Tuning a nanobody against a DUF1905 protein

The starting design was a 116-residue nanobody that rested all three of its CDR loops on a DUF1905 domain-containing protein from Actinomycetes. All structures and binding effects here were computed rather than measured, and may be mistaken.

The target: MLIKFAAELWVWDARKSETWTFVTLPEDASEEIHELSEGLRRGFGSLRVRATIGTSKWTTSIFPGNGGKAYALPVKRAIRTAQSLDVGDVATVTVELIDI

The starting nanobody: QVQLQESGGGLVQPGGSLRLSCAASGDTFGIIGVGWYRQSPGKQRELVATIGLLGATNHVYSVKGRFTISRENAKNAWYLQMNSLKPEDTGVYYCHAEFLSGGSSWGQGTQVTVSS

A model of the two together, with the target as the first chain:
Amino acid sequence: MLIKFAAELWVWDARKSETWTFVTLPEDASEEIHELSEGLRRGFGSLRVRATIGTSKWTTSIFPGNGGKAYALPVKRAIRTAQSLDVGDVATVTVELIDI
Amino acid sequence: QVQLQESGGGLVQPGGSLRLSCAASGDTFGIIGVGWYRQSPGKQRELVATIGLLGATNHVYSVKGRFTISRENAKNAWYLQMNSLKPEDTGVYYCHAEFLSGGSSWGQGTQVTVSS
């Protein structure tokens, strides 16, 4: 399953010294992913994905938010630097589920 | 390296309650989820409950409605509230953390004994 979308980068301060930058998948795509992955999700509800932004490709996980209606993709610093992306910017993102 | 330390186990009567804590120290960056597992004598270690990076929780059927996993991000701590305890809940309870990098870490375990 492969999903292409545009999304704004946003910041989550998970812990006192730990900050994560995410993009949120569209709600319709998130609900479809949640439905199709029932019984196949890893122990914490995450799903393995191959992500693409511009020329950058990497493997990571997406995490369910809002009861599975808003999956989030972490965009690590190396990718943000390579693609010249800052928080608040809109990126065109492709996500491919690996284990579905 | 990350260290996980469980606490809050003990001896309790049936119907009683305990609250387990798991504190993470060291290289805690990138923890994407925590699970509580338990092991009864002569049995394999089994999953009890999980909580994900963004707070999604899951509880196995046998503890659903009785146990609640939670976390306190500011303290790098996770909890298992155990209510309405039964003798079959007896075992060693382990905290398990997984990382975005693919690694994981186990705590040393805390004993929970439910008996008259």
């Amino acid at each position: 399953m492969l999903i292409k979308f545009a999304a704004e980068l946003w910041v989550w301060d998970a812990r006192k010294s730990e900050t994560w930058t995410f993009v949120t998948l569209p709600e319709d795509a998130s609900e479809e992913i949640h439905e199709l992955s029932e019984g196949l999700r890893r122990g914490f509800g995450s799903l393995r994905v191959r992500a693409t932004i511009g020329t950058s490709k990497w493997t990571t996980s997406i995490f369910p938010g809002n009861g599975g209606k808003a999956y989030a993709l972490p965009v690590k610093r190396a990718i943000r630097t390579a693609q010249s992306l800052d928080v608040g910017d809109v990126a065109t993102v492709t996500v491919e589920l690996i284990d579905i | 390296q990350v260290q996980l330390q469980e606490s809050g186990g003990g001896l309790v009567q049936p119907g009683g309650s305990l609250r387990l804590s798991c504190a993470a120290s060291g290289d805690t960056f990138g923890i994407i989820g925590v699970g509580w597992y338990r092991q009864s004598p002569g049995k394999q270690r089994e999953l009890v409950a999980t909580i994900g990076l963004l707070g999604a929780t899951n509880h196995v059927y046998s503890v659903k409605g009785r146990f609640t996993i939670s976390r306190e991000n500011a303290k790098n701590a996770w909890y298992l509230q155990m209510n309405s305890l039964k003798p079959e809940d007896t075992g060693v309870y382990y905290c398990h953390a997984e990382f975005l990098s693919g690694g994981s870490s186990w705590g040393q375990g805390t004993q929970v004994t439910v008996s008259s």

Numbering runs sequentially along each chain, with no antibody scheme. In CDR2, L53 and L54 lay on an aromatic patch formed by the target's strand residues W12, W20, F22 and F63. Binder I32 in CDR1 and L100 in CDR3 joined the same patch, while binder T50 and E98 met target loop residue F44. Hydrogen bonds tied CDR1 to target R15 and E18.

Round 1 tried G52W+G102E. Binder G52 had only grazed target F44, and G102 had no steady partner. There was reason to expect much stronger binding, and this design became the incumbent, the best so far and the base for further substitutions. W52 spread across target F44, G45, S46, F63 and P64, while E102 met target R48, although the hydrogen bonds from CDR1 were lost. The indole probably filled empty space and the acid complemented the arginine, but this round could not separate their contributions.

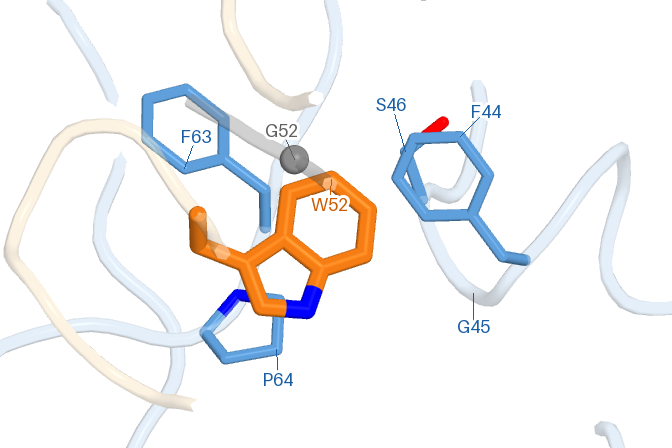
G52W beside target F44, G45, S46, F63 and P64, with the old side chain gray, the new one orange and target residues blue. Each close-up shows one of several predicted models, with close polar atoms joined by dashes; the text follows the consensus of the predictions, so the two can differ.

Round 2 tried G30F+L53G. Binder G30 had brushed target E18 and W20, while L53 lay against target W12, W20 and F63. The binder was now predicted to bind far less readily. F30 reached target W20, but G53 hardly met W12, and the pose shifted. Removing the leucine plausibly left a hydrophobic gap, though the added ring may also have displaced the binder.

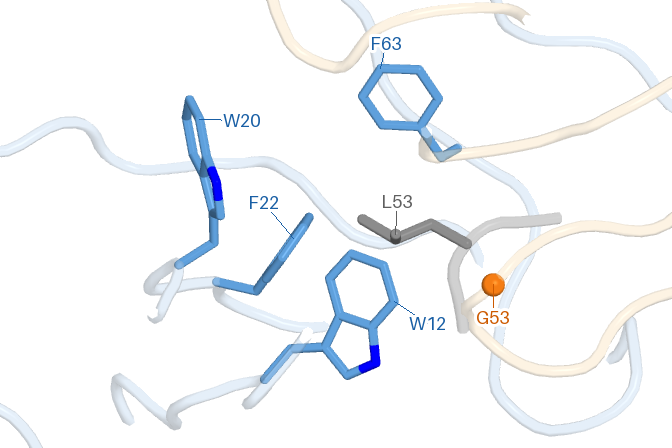
L53G near target W12, W20, F22 and F63.

Round 3 tried W52V, replacing the ring that covered target F44, G45, S46, F63 and P64. Compared with the incumbent, it was predicted to reduce affinity sharply. Of those partners, valine kept only F44. This single substitution suggested that tryptophan's reach mattered even with binder E102 present.

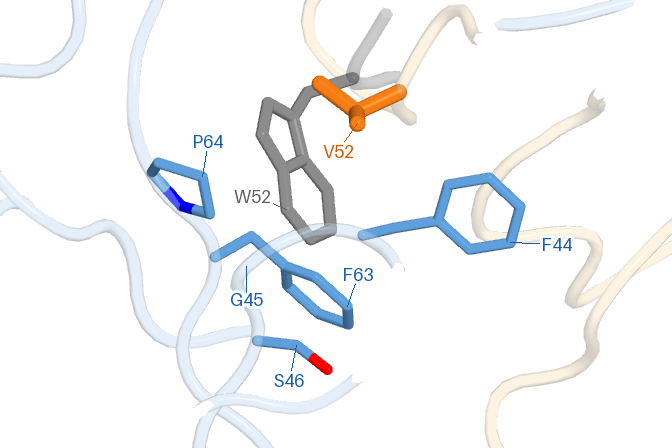
W52V near target F44, G45, S46, F63 and P64.

Round 4 tried I32W+L53F. Both binder residues had touched target F63, and L53 also met target W12 and W20. The prediction called for much weaker binding. No reliable pose emerged, so there were no new contacts to interpret. The larger rings may have overcrowded the patch.

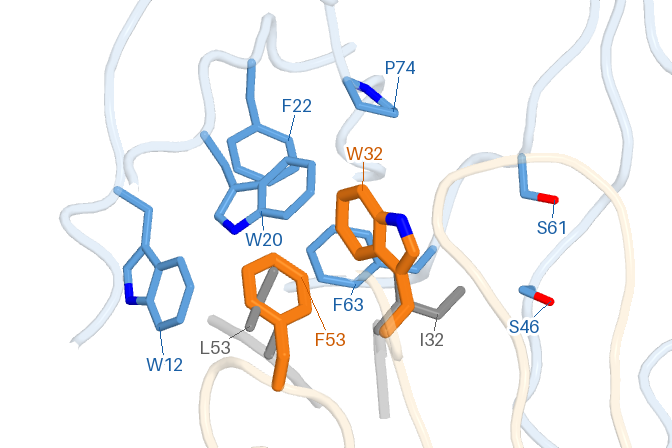
I32W+L53F with target W12, W20, F22 and F63.

Round 5 tried L54P, at a leucine nestled among target W10, W12, F22, F63 and G65. It was a large predicted loss for binding. The nanobody could not be placed with confidence. Proline restricts the backbone and has less reach than leucine, either of which could have spoiled the fit of CDR2.

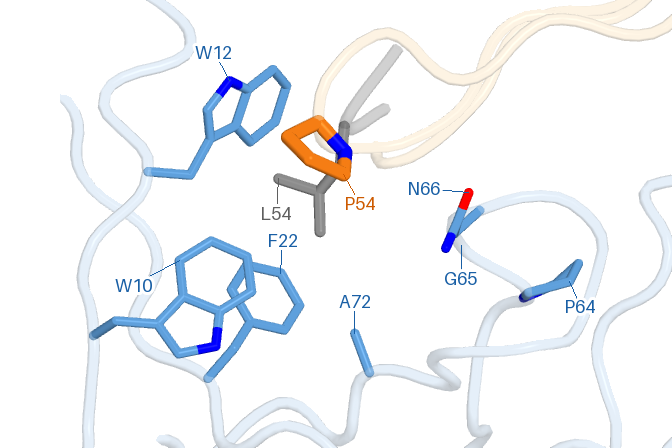
L54P with target W10, W12, F22 and G65.

Round 6 tried G30N+L54I, changing the glycine that skimmed target E18 and W20 along with that same leucine. The modelled complex was likely much looser than the incumbent's. N30 only brushed target W20, and I54 kept its aromatic partners but lost target G65. Binder L53 also lost target F63, and binder L100 lost target S61. Either substitution might have unsettled the neighboring packing.

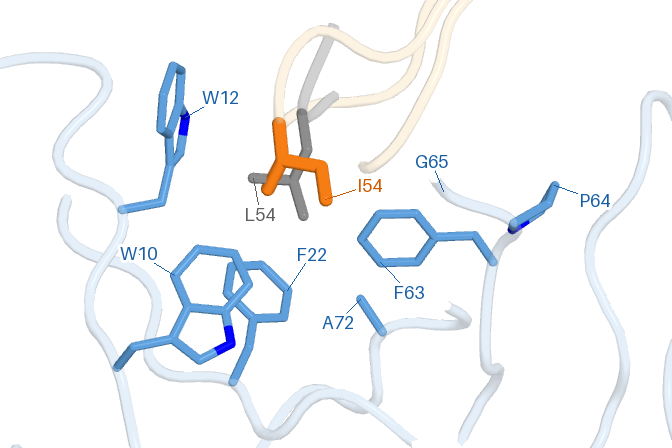
L54I near target W10, W12, F22, F63 and G65.

Round 7 tried L54I alone, again at the leucine touching target W10, W12, F22, F63 and G65. There was reason to expect weaker binding, though the drop was less marked than with G30N included. Isoleucine kept all those partners and added target N66, so the contacts did not explain the result. Branching closer to the backbone may have fitted less comfortably.

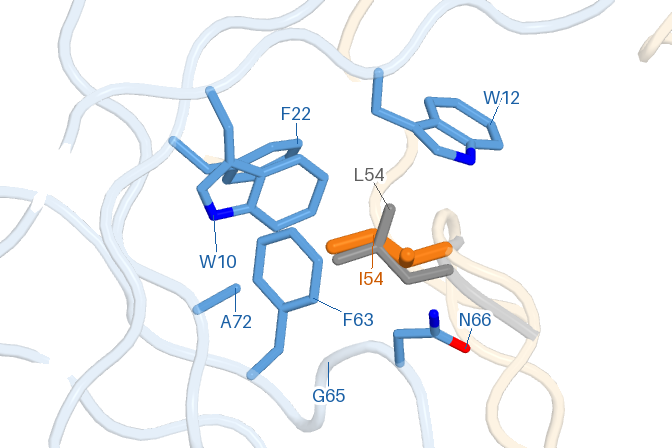
L54I near target W10, W12, F22, F63, G65 and N66.

Round 8 tried W52Y, at the tryptophan spanning the target's F44 loop, F63 and P64. The binder was now expected to bind much less readily. Tyrosine kept target F44, G45 and P64 and hydrogen-bonded to the G45 backbone, but gave up S46 and F63. Binder L100 also lost target S61. The new polar bond apparently could not replace the indole's broader surface.

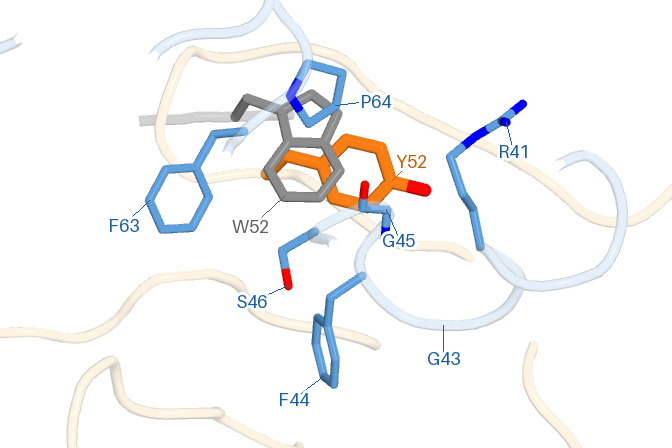
W52Y near target F44, G45, S46, F63 and P64.

Round 9 tried G30Y+L100R. Binder G30 had lightly touched target E18 and W20, while L100 lay against target W20, S61 and P74, with backbone hydrogen bonds to R48 and S61. The pair was predicted to roughly preserve affinity, and the incumbent stayed. Y30 found no lasting contact. R100 kept target W20, P74 and the backbone bonds, adding a backbone-to-backbone bond with S61. Arginine's flexible hydrocarbon stem probably stood in for leucine.

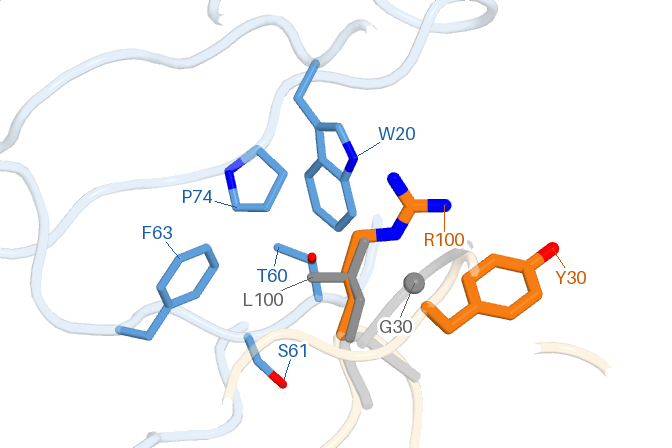
G30Y+L100R with target W20, T60, S61, F63 and P74.

Round 10 tried V34A+L100Y. Binder V34 had scarcely reached target F44, while L100 sat against target W20, S61 and P74. Predicted binding fell far below the incumbent's. A34 remained marginal. Y100 met target W20, F22, P74 and K76 and bonded to the T21 backbone, but lost the bonds to R48 and S61. The pose shifted, pulling binder L53 and L54 off target F63. Accommodating tyrosine may have cost CDR2 its fit, though V34A could have contributed.

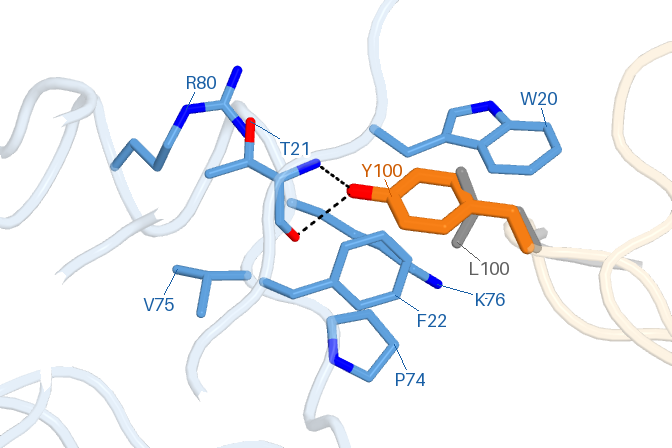
L100Y, with the old binder laid onto the new pose, near target W20, T21, F22, P74 and K76.

Round 11 tried G33A, at a CDR1 glycine in faint contact with target F44. It was a predicted gain for binding and became the incumbent, carrying G52W+G102E along. A33 made no steady target contact, so direct packing did not explain the gain. Hydrogen bonds formed from binder G30 to target E18 and from framework N76 to target R15, while binder Y37, T50 and E98 left target F44. The methyl group may have steadied CDR1 in a favorable shape.

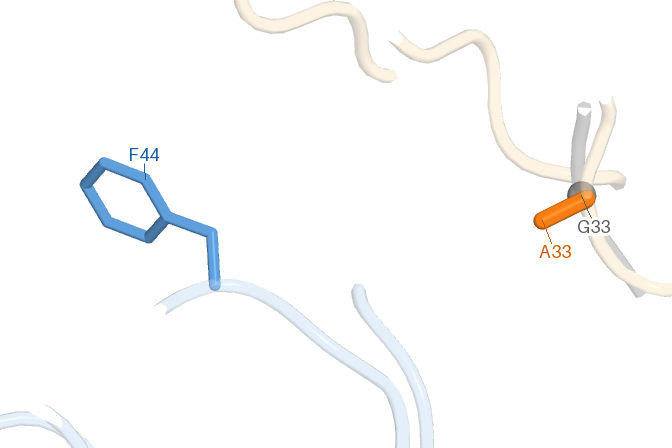
G33A with target F44.

Round 12 tried L54I on this new incumbent, where the leucine still touched target W10, W12, F22, F63 and G65. The computed complex was likely much looser. I54 traded target W12 for N66, and binder G30 lost its bond to target E18. Since isoleucine had also fared worse while keeping W12, side-chain shape seemed a likelier cause than any single lost contact.

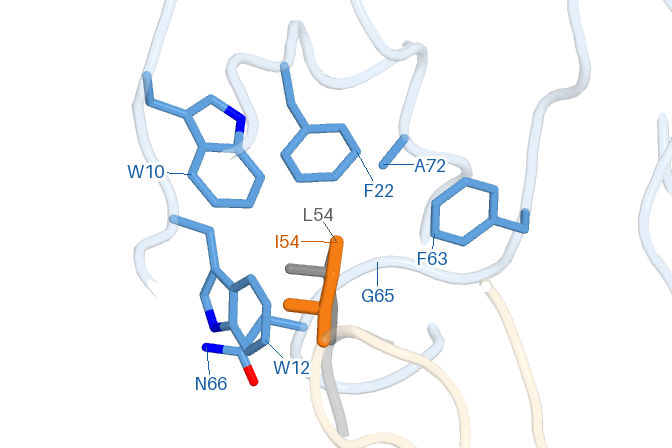
L54I near target W10, W12, F22, F63 and N66.

Round 13 tried I32T+L100F. Binder I32 now touched target W20 and F63, while L100 met target W20, S61 and P74 and had a backbone bond to R48. There was reason to expect far weaker binding. T32 lost target W20, F100 lost target S61, and the hydrogen bonds gained with G33A disappeared. A small polar residue probably suited the aromatic patch poorly, though the rigid ring at 100 could have shared the blame.

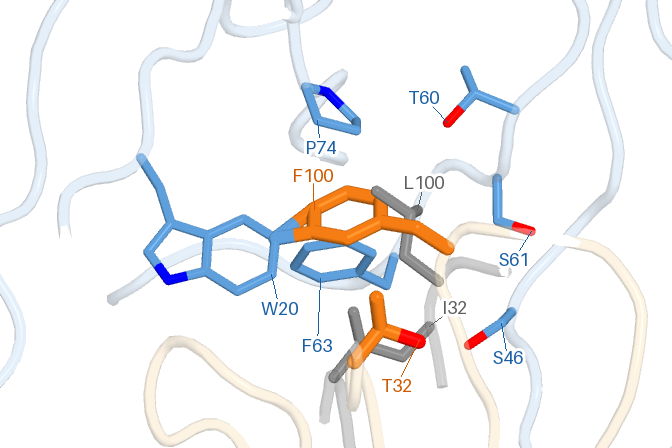
I32T+L100F near target W20, S61, F63 and P74.

Round 14 tried L53Q+L100Q. Both leucines had rested on target W20, with L53 also on target W12 and F63, and L100 on target S61 and P74. The binder was now predicted to bind far less readily. Q53 lost target W12, and Q100 lost target S61 while hydrogen-bonding to T60. Burying amides against aromatic rings likely cost more than the new bonding repaid.

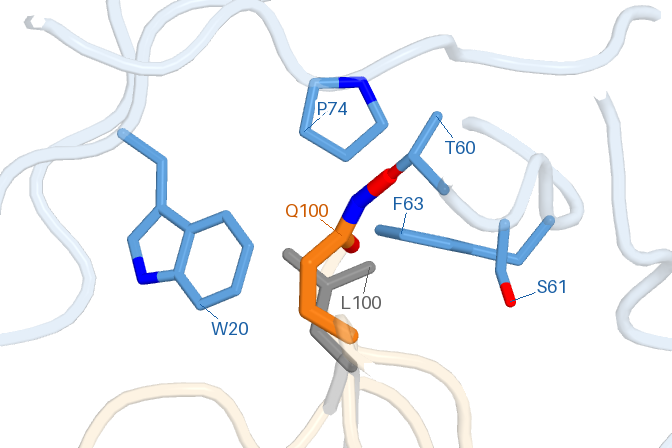
L100Q near target W20, T60, S61 and P74.

Round 15 tried I32V+L100P, where the isoleucine had met target W20 and F63, and the leucine target W20, S61 and P74. Compared with the incumbent, it was predicted to reduce affinity greatly. V32 kept its partners. P100 held target W20 and made backbone bonds to T60 and S61, but lost P74 and the bond to R48. Binder W52 also slipped off target G45 and S46. Proline may have reshaped CDR3, although its effect was not isolated.

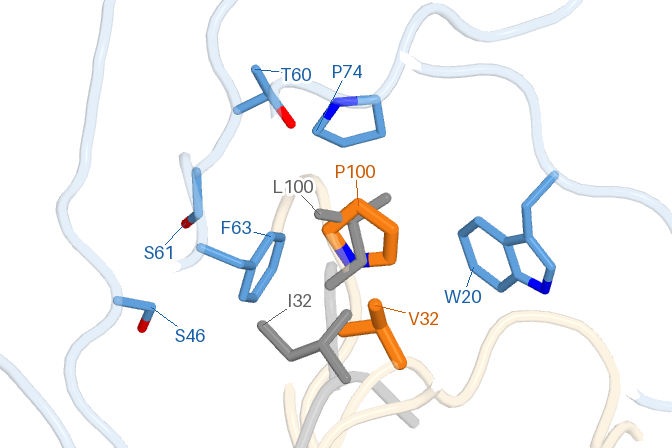
I32V+L100P near target W20, T60, S61, F63 and P74.

Round 16 tried L54V+L100W. Binder L54 had touched target W10, W12, F22, F63 and G65, and L100 had touched target W20, S61 and P74. The computed verdict was much weaker binding. With no dependable pose, the cause stayed uncertain. Valine may have been too short, tryptophan too bulky, or both.

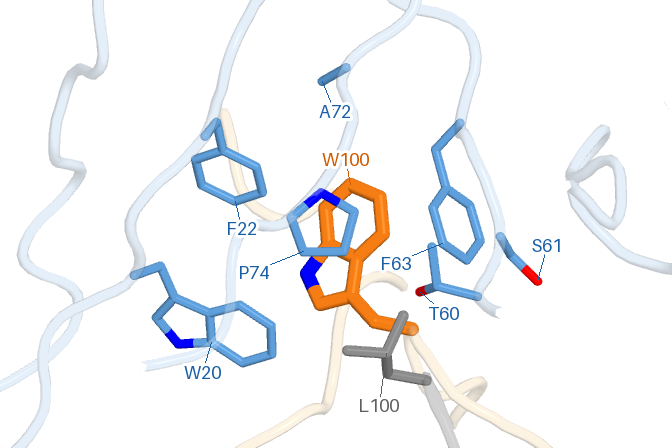
L100W with target W20, F22, S61, F63 and P74.

The best design overall was G33A+G52W+G102E, predicted to bind far better than the start. In its confidently modelled interface, binder E102 formed a salt bridge with target R48, and binder E98 hydrogen-bonded to target S46.

Its sequence: QVQLQESGGGLVQPGGSLRLSCAASGDTFGIIAVGWYRQSPGKQRELVATIWLLGATNHVYSVKGRFTISRENAKNAWYLQMNSLKPEDTGVYYCHAEFLSEGSSWGQGTQVTVSS

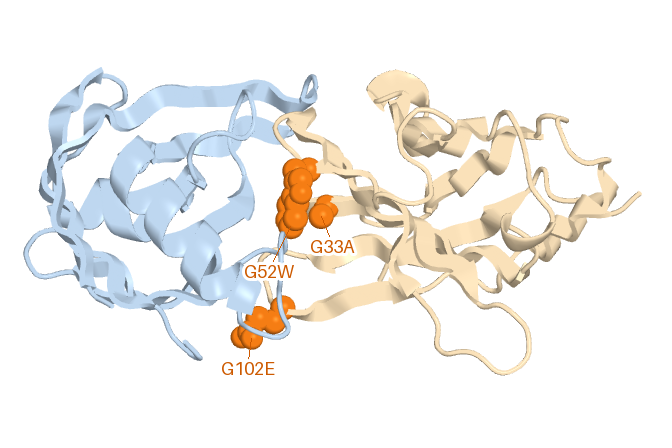
The final complex, with the target pale blue, the binder pale orange and side chains that differ from the start as orange spheres.

The predictions favored a binder that covered this target's aromatic patch with aliphatic side chains, namely I32, L53, L54 and L100. Leucine at 54 outperformed even its isomer, while position 100 accepted flexible arginine in one paired substitution. Position 52 called for tryptophan, broad enough to span target S46 and F63 where valine and tyrosine fell short. Around that core, the predictions favored alanine at 33 and were consistent with an acid at 102 facing target R48, though that substitution was never tested alone.

The choices to avoid were proline or a beta-branched residue at 54 and, on the less certain evidence of paired substitutions, rings at 32, 53 or 100, glycine at 53, proline at 100, and threonine or glutamine on the aromatic patch. Extra hydrogen bonds did not rescue predicted binding when the hydrophobic fit was lost.